User: The target is a putative glutamine amidotransferase from Dielma fastidiosa. Where does this 64-residue minibinder sit on it?

Target: MKTKIAVAVRCMKDKDYTYHYANTDYLYMLDKIDALGVPIFPLMDAKQAALTCDGLLLPGGADLNPALYHQLPDPTVTDYFDEIDTLDLNLIQAFMQQHKPILGICRGLQVLNVAFGGTLIQDIPNHSQKADRHVLTHEVKIVKDSQLASILNESTQVNSLHHQVIDRLGDGLKAVAFSSEGYIEAIEADNILAVQWHPEALTHEPDQLRLFKSFIKQCQK

Starting binder: GILKFTEKVVDNLANAWEILFKEAKKHGRKNGRLLFTLKGDDIIVELVDAKGEVFKRVIVQLKR

Predicted complex (target, then binder):
């Protein structure tokens, strides 16, 4: 039986309509590692998702509501969705309680940081690349002896499609990758790994595919 | 309220994911999305491209 990965759905607004979605890069990625995605929607029972799924994927998406880290929104923060923030926080709690793996991507890294009591910088320059999302544009340095270094080595090339970053690291998290400017690009904790870039768009790179293969291997233990 | 999330619902969602992946692979679409609409006790899952064209729809019943 294939491994089942809970995939937290994302949200966007188009005119008068709000809709839930998942980028198809996550479909292609999960297929490459022979796993099944199970989309999890707001108001679905997070505890039951954690009992029935083998791991949690927190995809990229909209900004978090800054009230979650006790700040007022800067003008650069536009669309955020309380229901998605609530969904993610409930899933994080439920999967941690089951001791099941969590992989966070972009927004997923940010919401994990906030779940552990951390904060975000609401806007930084030059981290939303103009090149296509599948193009490598930046180097990240990875902490020796981290879980991430065992997967990606001590540096790699990545994409960058974000305007927010971690400010204060949440309690119990370790920062394990950094941009050239010193921004946190990855965090880890027991059963938790998250990255600020979009490896699901980079599965043609062997090391980025290894990131997902490592995740699925943890889900199978 | 909280929607019931049974093992059968999980299996049906996983099956919809697989069906829609096979359709996406057949057409080689980039930068597409799965769209999810909750309608009553059903989730409508649609595969769309970057321009919003729907290629495939699967309906998942939450209570069956």
């Amino acid at each position: 039986m294939k491994t089942k990965i809970a995939v937290a759905v994302r949200c966007m607004k188009d005119k008068d309509y709000t809709y839930h979605y998942a980028n198809t890069d996550y479909l292609y990625m999960l297929d490459k590692i022979d796993a099944l995605g199970v989309p999890i929607f707001p108001l679905m029972d997070a505890k039951q998702a954690a009992l029935t799924c083998d791991g949690l994927l927190l995809p990229g998406g909209a900004d978090l509501n800054p009230a979650l880290y006790h700040q007022l929104p800067d003008p650069t923060v536009t669309d955020y969705f309380d229901e998605i923030d609530t969904l993610d926080l409930n899933l994080i709690q439920a999967f941690m309680q089951q001791h099941k793996p969590i992989l966070g991507i972009c927004r997923g890294l940010q919401v994990l940081n906030v779940a552990f009591g951390g904060t975000l910088i609401q806007d930084i320059p030059n981290h939303s690349q103009k090149a296509d999302r599948h193009v490598l544009t930046h180097e990240v340095k990875i902490v020796k002896d981290s879980q991430l270094a065992s997967i990606l080595n001590e540096s790699t090339q990545v994409n960058s499609l974000h305007h927010q970053v971690i400010d204060r690291l949440g309690d119990g998290l370790k920062a394990v990758a950094f941009s050239s400017e010193g921004y946190i690009e990855a965090i880890e904790a027991d059963n938790i790994l998250a990255v600020q870039w979009h490896p699901e768009a980079l599965t043609h790179e062997p090391d980025q595919l290894r990131l997902f293969k490592s995740f699925i291997k943890q889900c199978q233990k | 309220g909280i929607l019931k999330f049974t093992e059968k619902v999980v299996d049906n969602l996983a099956n919809a994911w697989e069906i829609l992946f096979k359709e996406a692979k057949k057409h080689g679409r980039k930068n597409g999305r799965l769209l999810f609409t909750l309608k009553g006790d059903d989730i409508i899952v649609e595969l769309v491209d970057a321009k919003g064209e729907v290629f495939k729809r699967v309906i998942v019943q939450l209570k069956r």

Reply: It covers a largely hydrophobic patch of strands, helices and loops with charged residues along its rim. All structures and binding outcomes here are computed predictions, not measurements.

User: The first trial edits the binder's first helix with Asp11Glu. Asp11 forms a salt bridge with target Lys4. What happens?

Reply: The calculation rates it level with the parent sequence, meaning the best design so far, which changes only when an edit is favored. Glu11 holds no steady contact, suggesting the bridge is dispensable.

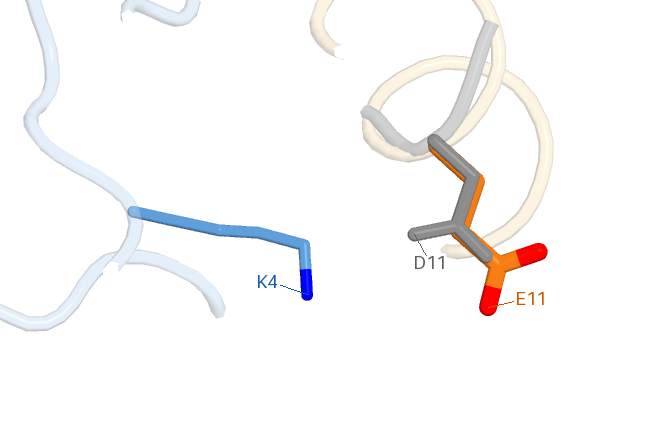
Asp11Glu beside target Lys4, with the old side chain gray, the new one orange and target residues blue. Only one of the repeated predictions is pictured each time, with dashes for its possible hydrogen bonds; the discussion ignores those that don't recur across predictions.

User: And Gly32Glu? This loop glycine hydrogen-bonds through its backbone to target Thr24.

Reply: It is neither favored nor disfavored. Glu32 keeps those bonds and rests against target Thr24, while binder contacts with target Tyr28 disappear, possibly offsetting the gain.

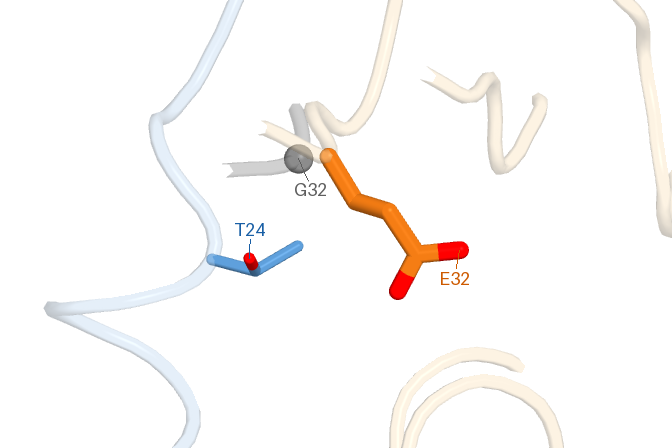
Gly32Glu beside target Thr24.

User: Binder Phe36, on the first strand, touches target Val9, His20, Tyr21, Ala22, Pro39 and Phe41, and pairs backbones with that histidine. How does Phe36Trp fare?

Reply: The calculation strongly disfavors it. The binder can no longer be placed reliably, perhaps because the larger ring overfills the pocket.

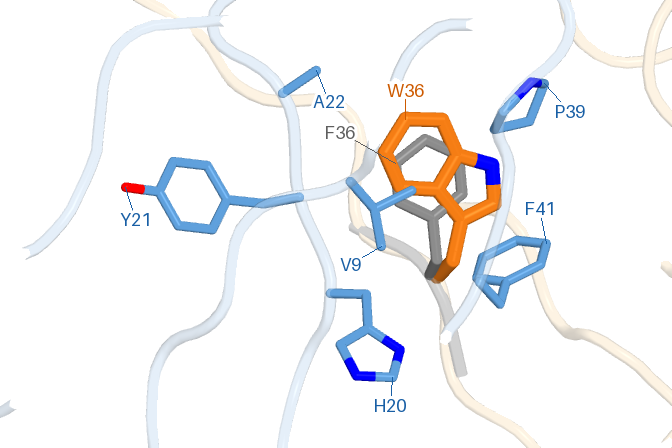
Phe36Trp among target Val9, His20, Pro39 and Phe41.

User: What about Leu34Trp on that strand? Leu34 pairs backbones with target Ala22 and touches target Leu27.

Reply: The result is essentially unchanged. Trp34 retains both interactions and reaches target Thr24, so there seems to be room for a bulkier hydrophobic group.

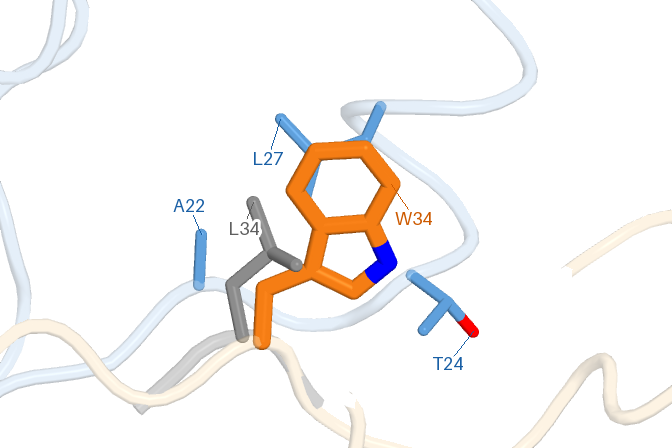
Leu34Trp with target Ala22, Thr24 and Leu27.

User: Leu47Val alters a second-strand residue that only grazes target Thr24. Does it matter?

Reply: It is heavily disfavored. Val47 has no lasting target contact, and the interface doesn't explain so large a drop. Leucine may support the binder's own fold.

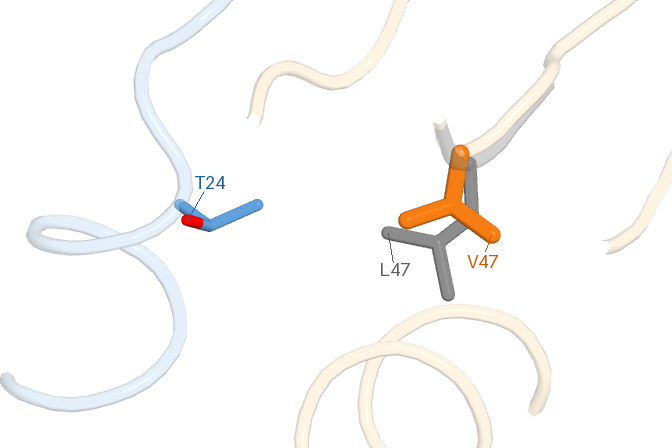
Leu47Val near target Thr24.

User: And Gly1Ser, where the binder's terminal glycine brushes target Leu43?

Reply: The calculation has no preference. Ser1 finds no stable partner, as might be expected at a flexible chain end.

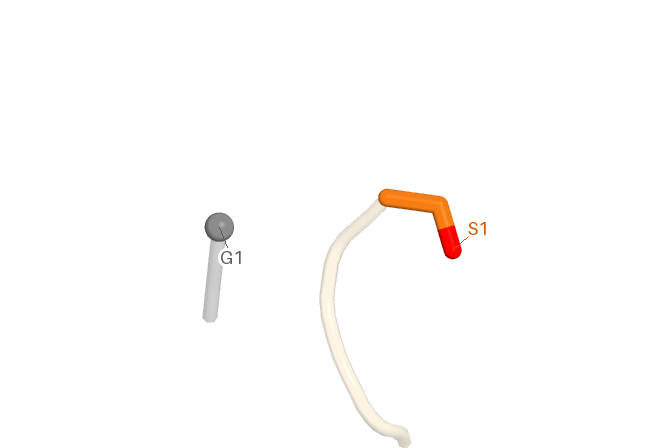
Gly1Ser, with the old binder overlaid on the new pose.

User: What if Leu20Phe and Leu34Gln come together? Helical Leu20 skims target Leu27, while binder Leu34 contacts target Ala22 and Leu27.

Reply: The pair is strongly disfavored. Phe20 makes no steady contact, and Gln34 keeps leucine's partners. A polar amide in hydrophobic surroundings may be costly, or the added ring may crowd the fold; this trial cannot separate them.

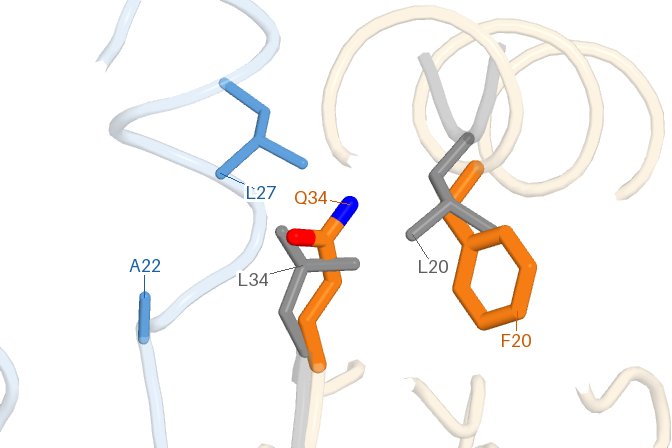
Leu34Gln and Leu20Phe with target Ala22 and Leu27.

User: How does Phe36Asn do, replacing the ring that lies among target Val9, Pro39 and their neighbors?

Reply: It is disfavored by a wide margin. Asn36 keeps the backbone bond to target His20 but packs only against target Phe41, probably leaving a polar group in an underfilled hydrophobic pocket.

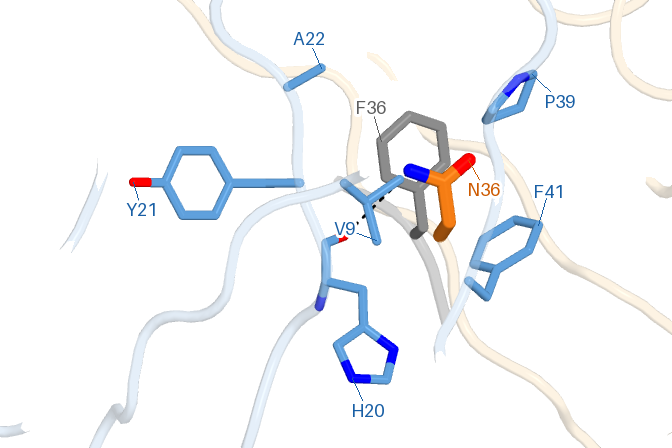
Phe36Asn among target Val9, His20, Pro39 and Phe41.

User: And Phe36Gly, in that same pocket?

Reply: The calculation disfavors it, though less severely. At this position only the backbone bond to target His20 survives. An empty pocket may cost less than a polar or oversized occupant.

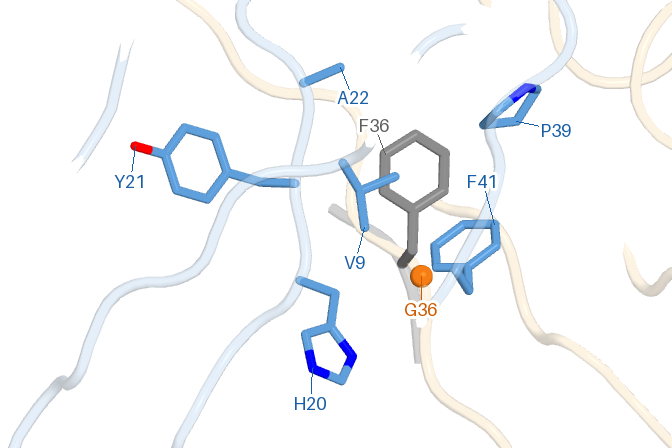
Phe36Gly among target Val9, His20, Pro39 and Phe41.

User: Binder Trp17, in the helix, lies against target Val7, Leu27, Leu30, Gly37 and Pro39. What does Trp17Tyr do?

Reply: That edit is disfavored. Tyr17 loses target Val7 while keeping the rest, suggesting that the smaller ring fills this hollow less completely.

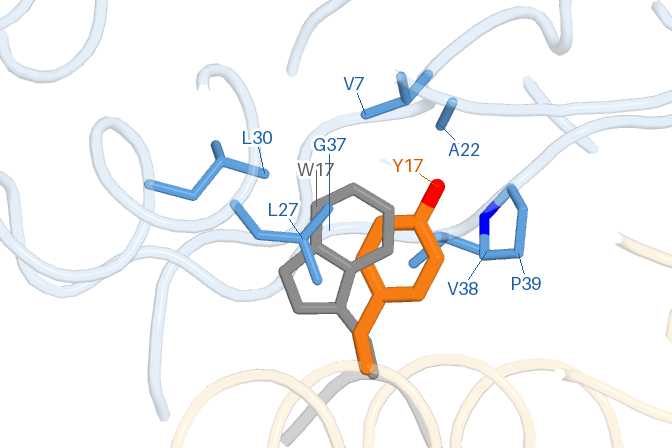
Trp17Tyr among target Val7, Leu27, Leu30 and Pro39.

User: What about Ile2Ala? This loop isoleucine leans on target Asp45.

Reply: It comes out about even with the parent sequence. Ala2 gives up the contact, which apparently contributes little.

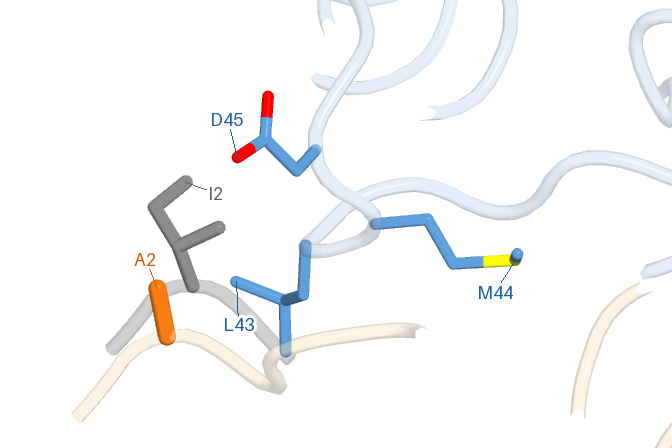
Ile2Ala near target Leu43, Met44 and Asp45.

User: In the same loop, Phe5 touches target Ile40, Met44, Gln48 and Ala49. How does Phe5Val compare?

Reply: It is strongly favored by the calculation and enters the parent sequence. Val5 trades target Ile40 for Asp45 and adds a backbone hydrogen bond to target Gln48, while binder Leu3 pairs backbones with target Asp45. The smaller side chain probably lets the loop settle closer.

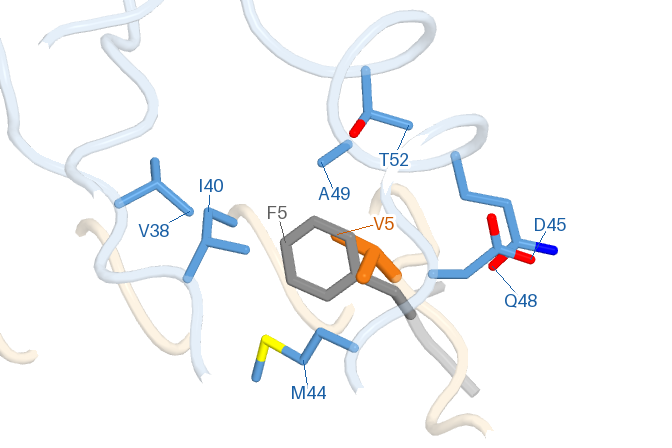
Phe5Val with target Ile40, Met44, Asp45, Gln48 and Ala49.

User: With Val5 in place, what does Gly1Ser do? Gly1 still brushes target Leu43.

Reply: It makes no appreciable difference. Ser1 touches that leucine just as lightly, so glycine stays.

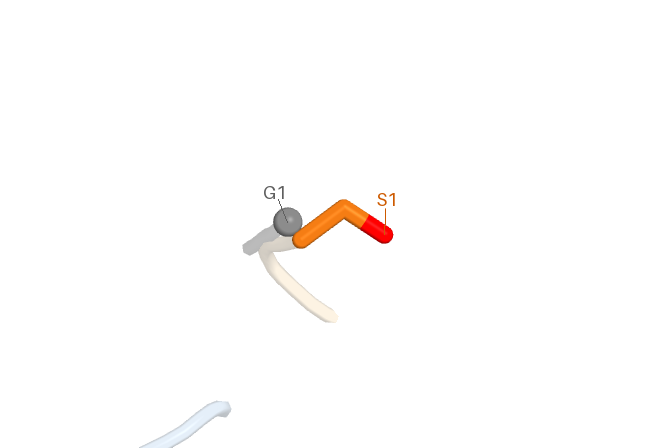
Gly1Ser, with no target residue close enough to draw.

User: And Ile43Leu, on the binder's second strand, where isoleucine meets target Phe41?

Reply: The calculation favors it, and it is carried forward. Binder Leu43 keeps that contact, and binder Leu38 now joins it. The different branching may let both fit around the ring.

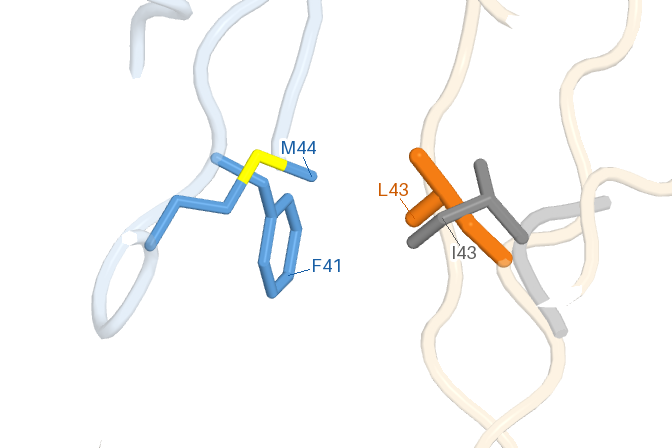
Ile43Leu with target Phe41 and Met44.

User: Lys4Leu changes a loop lysine that scarcely reaches target Gln48. What follows?

Reply: This one is disfavored. Leu4 does pack against target Gln48, but binder Val10 loses target Cys53. A probably exposed position may suit a charged side chain better.

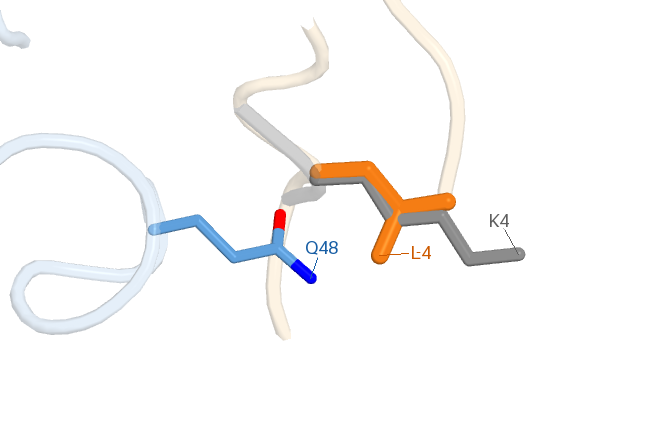
Lys4Leu beside target Gln48.

User: How about Leu34Glu, at the leucine contacting target Ala22 and Leu27?

Reply: It is sharply disfavored. Glu34 keeps both partners and hydrogen-bonds to target Thr24, but partly burying a charge beside target Leu27 likely costs more. That fits tryptophan being tolerated and the glutamine-containing pair being disfavored.

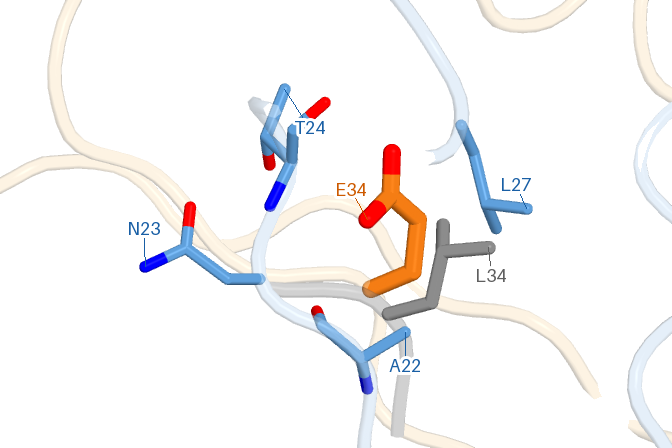
Leu34Glu with target Ala22, Thr24 and Leu27.

User: What about Arg29Ile with Val45Ile? Loop residue Arg29 bonds through its backbone to target Tyr28; Val45, on the second strand, has no regular target partner.

Reply: Together they are favored, and both are kept. Ile29 preserves the backbone bond, Ile45 just reaches target Pro39, and binder Arg33 gains target Met12. Tighter packing within the binder is possible, but neither edit can be credited alone.

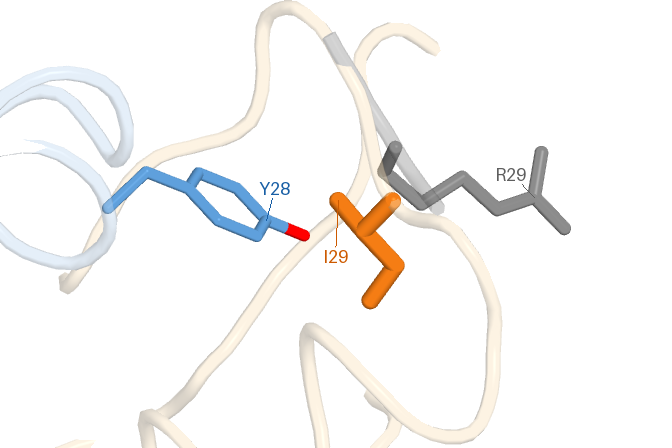
Arg29Ile beside target Tyr28.

User: Which design is best overall?

Reply: The one carrying Phe5Val, Arg29Ile, Ile43Leu and Val45Ile, which the calculation strongly favors over the start.

Its sequence: GILKVTEKVVDNLANAWEILFKEAKKHGIKNGRLLFTLKGDDLIIELVDAKGEVFKRVIVQLKR

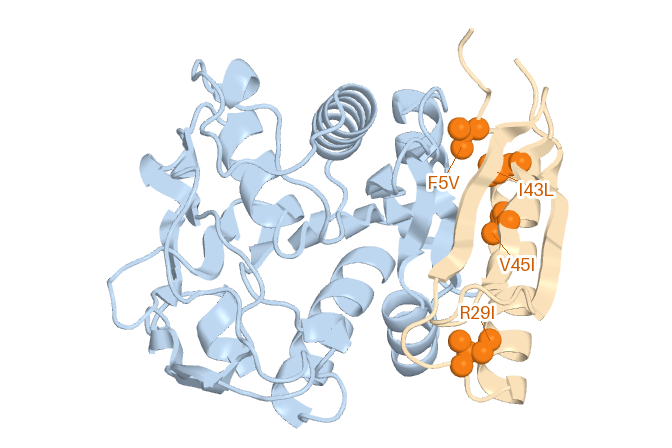
The final complex, with the target pale blue, the binder pale orange and changed side chains as orange spheres.

User: So what does this target want from a binder?

Reply: The predictions favor a hydrophobic center with closely fitted aromatics: binder Phe36 against target Val9, Pro39 and Phe41, and binder Trp17 reaching target Val7. Binder position 34 suits leucine or tryptophan beside target Leu27, and position 43 prefers leucine to isoleucine against target Phe41.

Backbone hydrogen bonds frame that center, at target His20, Ala22 and Thr24 along one stretch and target Leu43 and Asp45 along another, where a compact valine at binder position 5 is much preferred to phenylalanine.

Within the binder, the predictions argue against resizing Phe36 or making it polar, shrinking Trp17 or Leu47, putting a negative charge at 34, and replacing Lys4 with leucine. Positions 1, 2, 11 and 32 tolerate the edits tried. An added contact alone does not ensure stronger predicted binding.